The starting design was a 69-residue minibinder that sat against an ACT domain-containing protein from Bacteria candidate phyla, using two helices and a short strand between them. Structures and outcomes alike were computed, not measured, with each mutation's effect inferred from how the predicted complex scored.

Target sequence: MNKLAPGATLDTVERPRAAVGTRPKTDQGVRIRGVDDLLVRFAKCCNPLPGDQIVGFITRGRGLTVHGRDCLTVAKSVLDRERLINVEWDVETPALEPPKRPVRIAVYIGNDRPGLLSEITGAIGSKNGNITKAEVTVTDDRRGINNFVVEVSDLSQLQDIMTAIRDVPDVINVERVRGL

Starting binder sequence: SEEEYLRKRKKLHEEFEKIIYKEMKKANKPGTYVLDDPKFFKKYQNLKQKEFAELEAEHEAEKAKEKSQ

This is the structural model for those sequences.
Amino acid sequence: MNKLAPGATLDTVERPRAAVGTRPKTDQGVRIRGVDDLLVRFAKCCNPLPGDQIVGFITRGRGLTVHGRDCLTVAKSVLDRERLINVEWDVETPALEPPKRPVRIAVYIGNDRPGLLSEITGAIGSKNGNITKAEVTVTDDRRGINNFVVEVSDLSQLQDIMTAIRDVPDVINVERVRGL
Amino acid sequence: SEEEYLRKRKKLHEEFEKIIYKEMKKANKPGTYVLDDPKFFKKYQNLKQKEFAELEAEHEAEKAKEKSQ
């Protein structure tokens, strides 16, 4: 006996979109409430990560540029709210291997010492951050700024990385740099 | 001992720091060293993770032996 038929005819329209969401969103990770067919790009000015609060900015055609909510570019555009739309990260179908996105961090050093750079890169690696670029300033006064571009999956991982770096002795502070 | 572990850990950091600076000096930029080489960093981070994991395992074994005394 089949109990599916009576309910199936009544509930034929808005099936859960899990299967639809998985196919069109494998490389995007972002969805718009009620609209799925936009060409999505991520803004280079703020490089948003999953977990950031985000907004969409409608561009020419059916283009959509995703920015972080705190992005200065968006702040200047907020006065023209007609182009902004609500967007959110797609968490309904988590990827087995979520895509990694680059983020830039600046590490402020108060007293450079032998081994410090290795301890900083070690802290990044201990939280599974993949370093792709490093910029290290050599100075006479033992102060400096080390910049890293690190591939991460989301904001939570970035925060874990930054906390691990802050715990390294002689590191003054760590900042996320919006942009690369 | 805890003191020997910390000394070994510090020495290992200094050795890995030499490796990354050696690679950076190939970029030959005055005052600022830039290394944009994802393949180098992948090998570097993998080797570093392995060496530090071995050091940590040695330390944990020493702690377990001291605890059982």

The binder's strand paired with a target strand, Gly31, Tyr33 and Leu35 forming backbone hydrogen bonds with target Val138, Val136 and Ala134. In the first helix, His13 and Glu17 met the start of a target helix around Ser118, while Ile20, Tyr21 and Met24 covered target Leu117, Ala134 and Val136. The second helix contributed Phe41, Gln45 and Lys48. Each mutant was made from, and compared with, the best design so far, the incumbent.

The first mutant changed binder tyrosine 21 to valine and scored below the incumbent. The aromatic ring had rested on target Leu117 and Val136, whereas valine only grazed Leu117. The smaller side chain was probably too short to cover this hydrophobic patch.

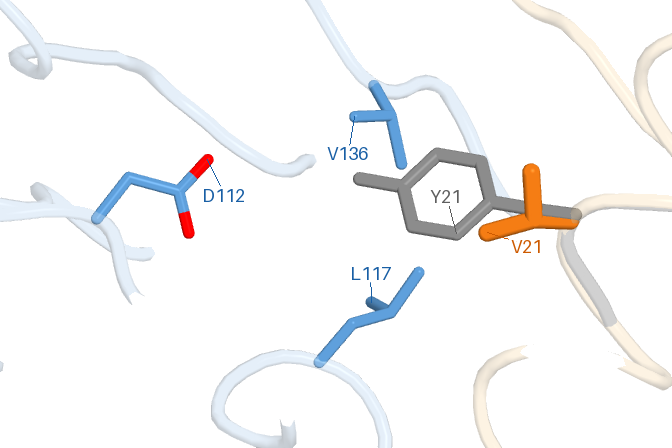
Binder tyrosine 21 (gray) to valine (orange), with target Asp112, Leu117 and Val136 (blue). Each close-up shows one of several predicted models, with close polar atoms joined by dashes; the description keeps to bonds found in a majority of the models.

Changing aspartate 36 to asparagine was predicted to destabilize the complex greatly. Asp36, in the loop after the binder's strand, had lain against target Lys133, and the mutant could not be placed reliably. Asparagine keeps the shape but removes the negative charge, so attraction to the lysine may have mattered.

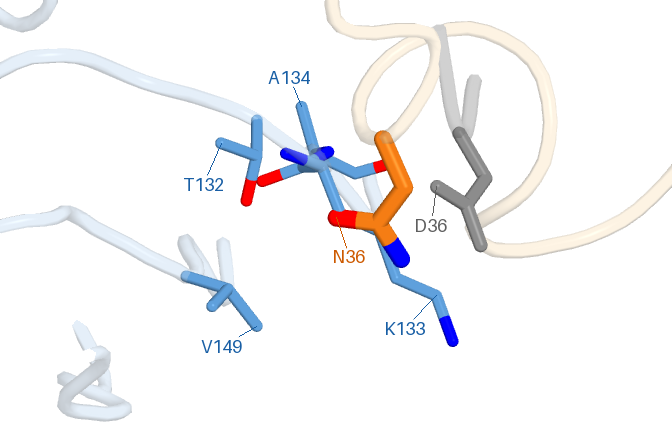
Aspartate 36 to asparagine, superposed on the incumbent's pose, with target Thr132, Lys133 and Ala134.

The mutation of phenylalanine 41 to leucine came out behind in the prediction. From the second helix, the ring had spanned target Ile131 through Ala134. Leucine no longer reached Ala134, and binder Asp37 lost its backbone hydrogen bond with target Thr132. The breadth of the ring thus seemed to matter as well as its hydrophobicity.

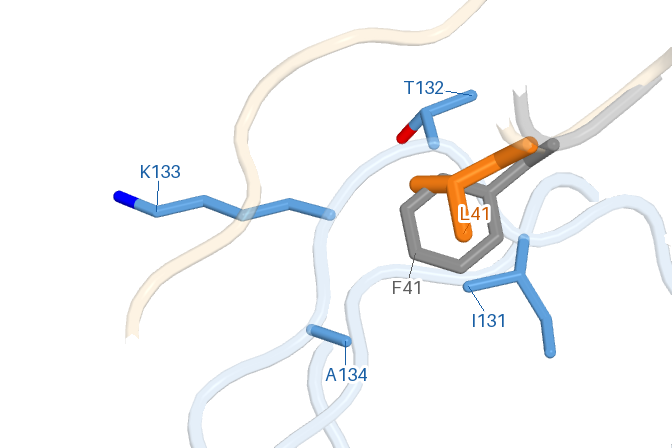
Phenylalanine 41 to leucine, with target Ile131 through Ala134.

Changing phenylalanine 16 to tyrosine left the score essentially level, and the incumbent was retained. Either ring merely brushed target Ser118 from the first helix, apparently leaving the added hydroxyl little to do.

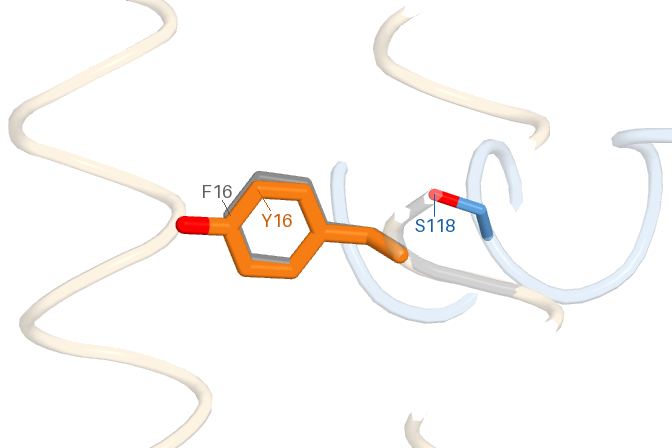
Phenylalanine 16 to tyrosine, with target Ser118.

The glutamate 17 to arginine mutant was inferior by the score. Glutamate had hydrogen-bonded to the target backbone from Gly115 through Ser118. Arginine only leaned on target Pro114, and binder His13 also lost its backbone hydrogen bond to Ser118. The first turn of a helix exposes amide NH groups and carries a partial positive charge, which likely explained the preference for a carboxylate over a cationic donor.

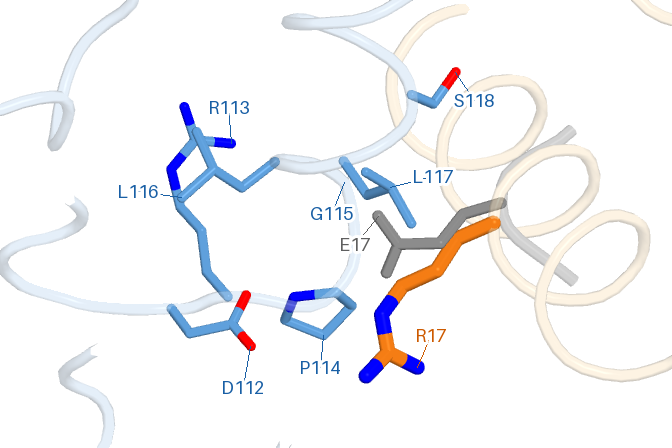
Glutamate 17 to arginine, with target Pro114 through Ser118.

With leucine 35 changed to proline, the binder scored far below the incumbent. Pairing with target Ala134 disappeared, plausibly because proline lacks a backbone NH and distorts strands. Binder Glu17, Tyr21 and Met24 also lost interactions with target Ser118, Val136 and Ala134, respectively. A new hydrogen bond from binder Tyr44 to target Thr121 evidently did not compensate.

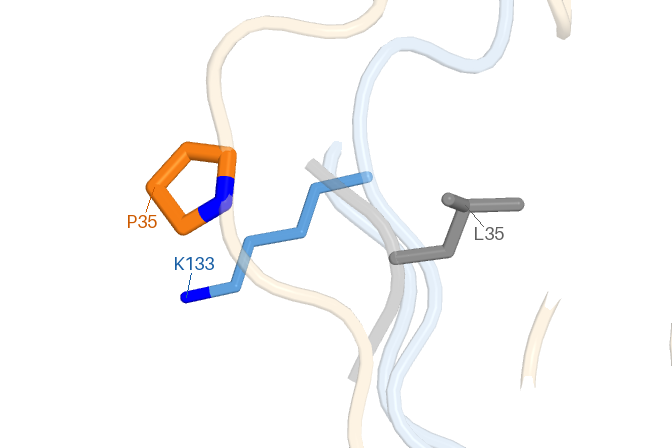
Leucine 35 to proline, with the incumbent superposed on the mutant's pose beside target Lys133.

A triple mutant combined histidine 13 to lysine, glutamate 17 to phenylalanine and phenylalanine 41 to valine, and came out far behind in the prediction. No dependable binding arrangement emerged. The mutations replaced a hydrogen-bonding partner of target Ser118, removed the carboxylate capping the target helix and shrank the side chain over the target strand, but their effects could not be separated.

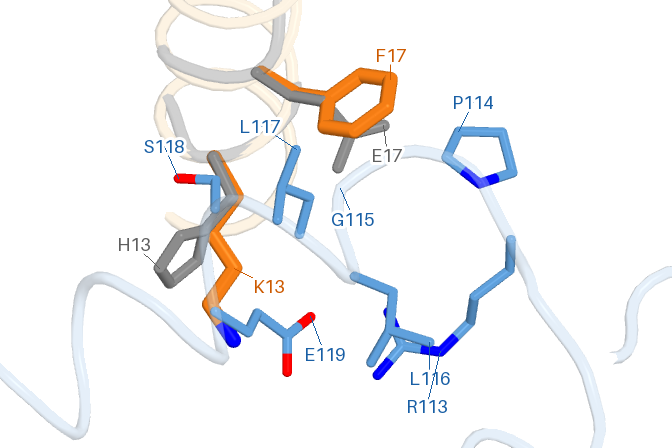
Histidine 13 to lysine and glutamate 17 to phenylalanine, on the incumbent's pose, with target Gly115 through Glu119.

Glutamate 17 to leucine, valine 34 to glycine and proline 38 to glutamate were together predicted to destabilize the complex severely, leaving the binder's position uncertain. Val34 had touched target Glu135, and Pro38 target Thr132. Leucine's side chain cannot cap a helix, and the other mutations add backbone flexibility, so any of them might have contributed.

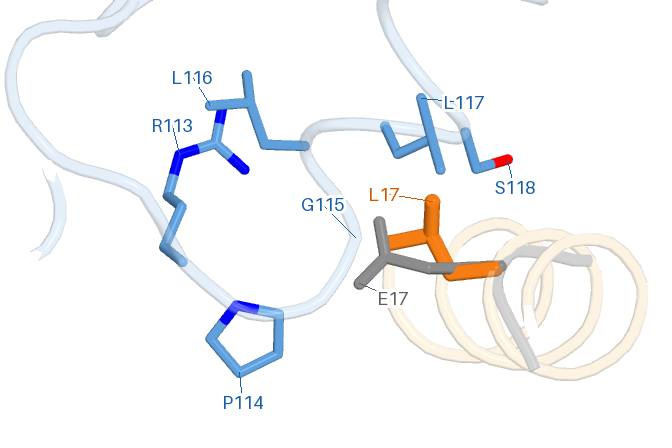
Glutamate 17 to leucine, on the incumbent's pose, with target Gly115 through Ser118.

Glutamate 14 to tyrosine scored about even with the incumbent and was not carried forward. The ring kept this first-helix position's contact with target Pro114 and extended it to Gly115, showing that added contact need not improve a prediction.

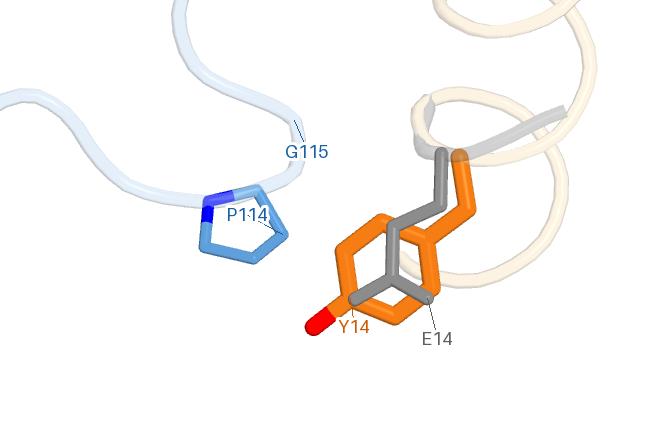
Glutamate 14 to tyrosine, with target Pro114 and Gly115.

The mutant carrying glutamate 17 to tyrosine, methionine 24 to arginine and tyrosine 33 to lysine was far inferior by the score and had no well-defined placement. Met24 had covered target Ala134 and Val136, and Tyr33 had lain on Val138. Setting charges against these nonpolar residues may have compounded the loss of the helix cap.

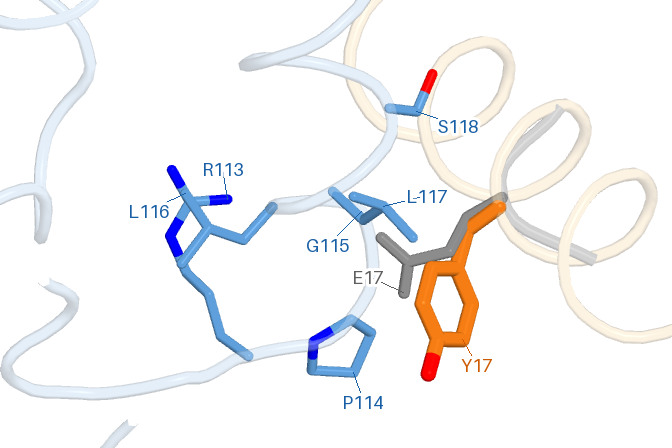
Glutamate 17 to tyrosine, on the incumbent's pose, with target Gly115 through Ser118.

Changing leucine 35 to glutamate put the binder far behind in the prediction, without a trustworthy pose. Unlike proline, glutamate could in principle preserve the backbone bond to target Ala134, so that contact alone did not explain the result. Both mutants were consistent with a need for a nonpolar, strand-compatible residue here.

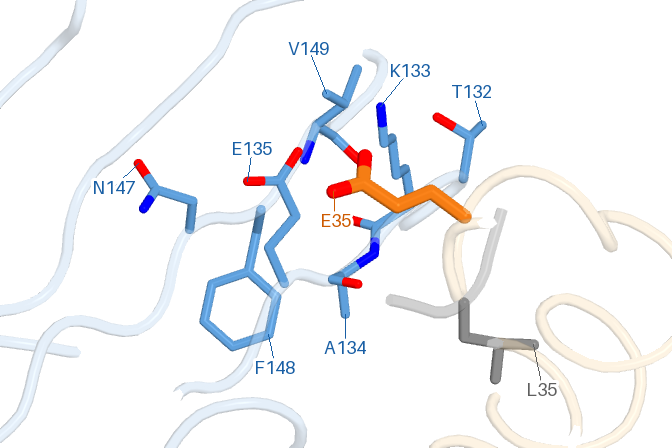
Leucine 35 to glutamate, on the incumbent's pose, with target Thr132 through Glu135 and Asn147 through Val149.

Histidine 13 to glutamate, glutamate 14 to tyrosine and aspartate 36 to asparagine jointly scored far below the incumbent, and the complex could not be modelled with confidence. Asn36 alone had been very costly and Tyr14 neutral, so the former may have sufficed. Repulsion between binder Glu13 and target Glu119, which histidine had touched, was also possible.

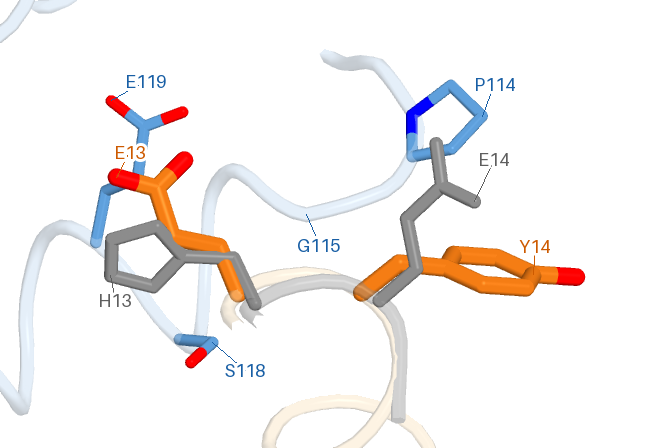
Histidine 13 to glutamate and glutamate 14 to tyrosine, on the incumbent's pose, with target Pro114, Gly115, Ser118 and Glu119.

A mutant combining lysine 22 to alanine, aspartate 37 to threonine and lysine 48 to glutamine came out ahead in the prediction and became the incumbent. Gln48 kept lysine's hydrogen bonds to target Ser118 and Thr121 and added one to the Gly122 backbone, while binder Tyr44 settled against Thr121 and hydrogen-bonded to it. Position 22 had no consistent contact before or after, and Thr37 gave up the backbone bond with target Thr132. Binder Glu17 lost its bond to Ser118, and Met24 its contact with target Ala134. Glutamine, both a donor and an acceptor, may have suited the polar face of the target helix, although no single mutation could be credited.

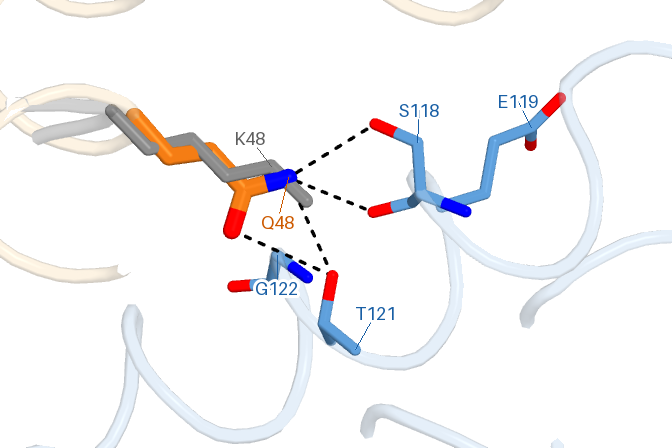
Lysine 48 to glutamine, with target Ser118, Thr121 and Gly122.

On this background, glutamine 48 to threonine was predicted to destabilize the complex. The hydrogen bonds to target Ser118, Thr121 and Gly122 vanished, as did the hold of binder Tyr44 on Thr121. Threonine is polar but probably lacked the reach that lysine and glutamine shared.

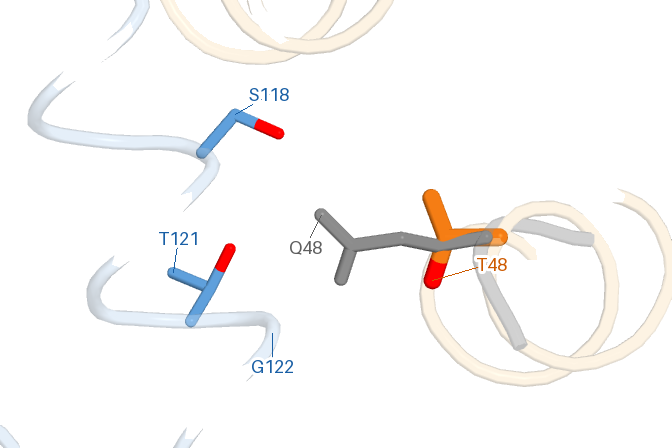
Glutamine 48 to threonine, with target Ser118, Thr121 and Gly122.

Arginine 9 to phenylalanine was superior by the score and was carried forward. In the first helix, arginine had only skimmed target Glu119, and phenylalanine made no lasting contact. Elsewhere, binder Thr32 gained a hydrogen bond to target Thr137, while binder Tyr21 parted from target Val136. The local contacts did not explain the gain, which may have been indirect.

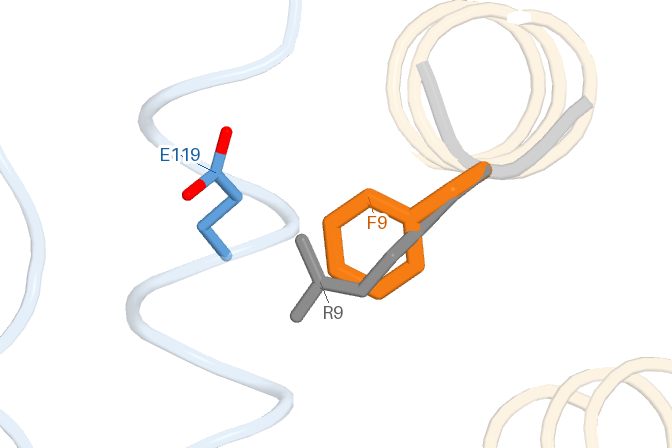
Arginine 9 to phenylalanine, with target Glu119.

Glutamate 3 to lysine, threonine 37 to serine and phenylalanine 52 to methionine together scored far below the new incumbent and gave no reliable pose. Thr37 had made only glancing contact with target Thr132, and the two helical positions had no regular target partner. The contacts offered little explanation, though the binder's own fold may have been disturbed.

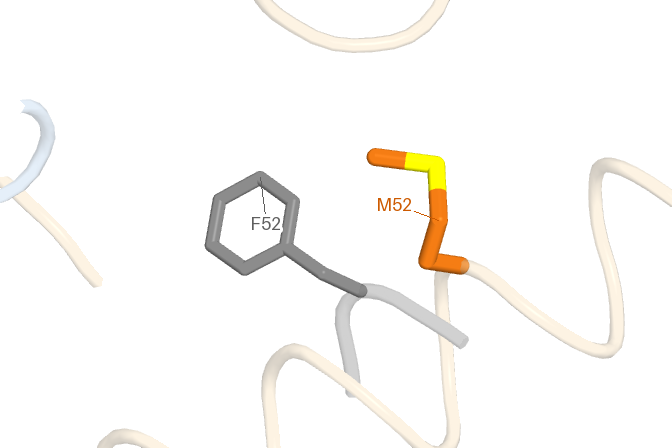
Phenylalanine 52 to methionine, on the incumbent's pose, with no target residue near enough to draw.

Proline 30 to glutamate was predicted to destabilize the complex strongly. Proline, in the loop leading into the binder's strand, had nestled against target Thr139 and Asp140, whereas glutamate found no stable partner. Binder His13 lost contact with target Gly115, although binder Tyr21 regained target Val136. A looser loop or repulsion from Asp140 could have been responsible.

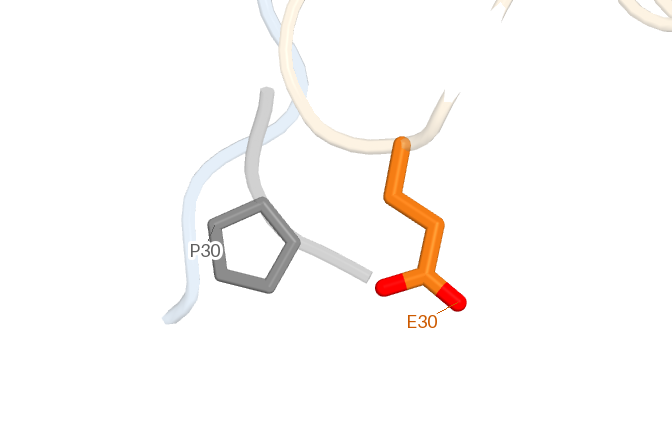
Proline 30 to glutamate, with the incumbent superposed on the mutant's pose and no target residue near enough to draw.

The best design therefore carried arginine 9 to phenylalanine, lysine 22 to alanine, aspartate 37 to threonine and lysine 48 to glutamine. It scored far above the starting design, and its interface was predicted with confidence.

Final binder sequence: SEEEYLRKFKKLHEEFEKIIYAEMKKANKPGTYVLDTPKFFKKYQNLQQKEFAELEAEHEAEKAKEKSQ

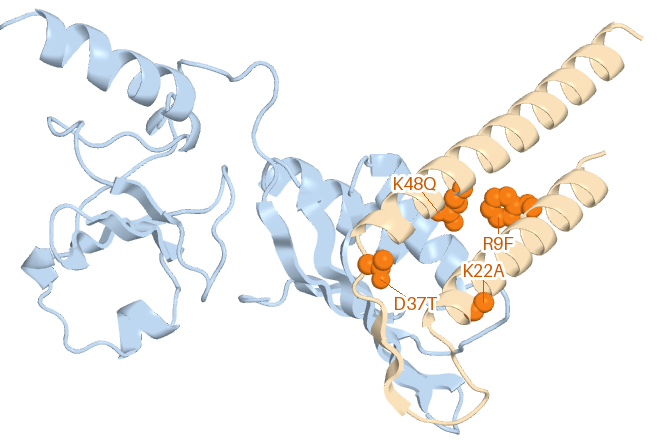
The final complex, with the target pale blue, the binder pale orange and the mutated side chains as orange spheres.

Against this target, the predictions favored a binder whose residues 31 to 35 paired with the target strand from Ala134 to Val138, flanked by proline at 30 and an acidic residue at 36 beside target Lys133. They also favored a carboxylate at binder position 17 to cap the target helix, aromatic rings at 21 and 41 over target Leu117 and Ile131 through Ala134, and a long polar side chain at 48 reaching target Ser118 and Thr121. Binder His13, Thr32, Tyr44 and Gln45 supplied further hydrogen bonds but were never tested singly, while positions 14 and 16 tolerated tyrosine without benefit. The predictions argued against reversing the charge at 17, neutralizing 36, shortening 21, 41 or 48, placing glutamate at 30, and replacing Leu35 with proline or glutamate.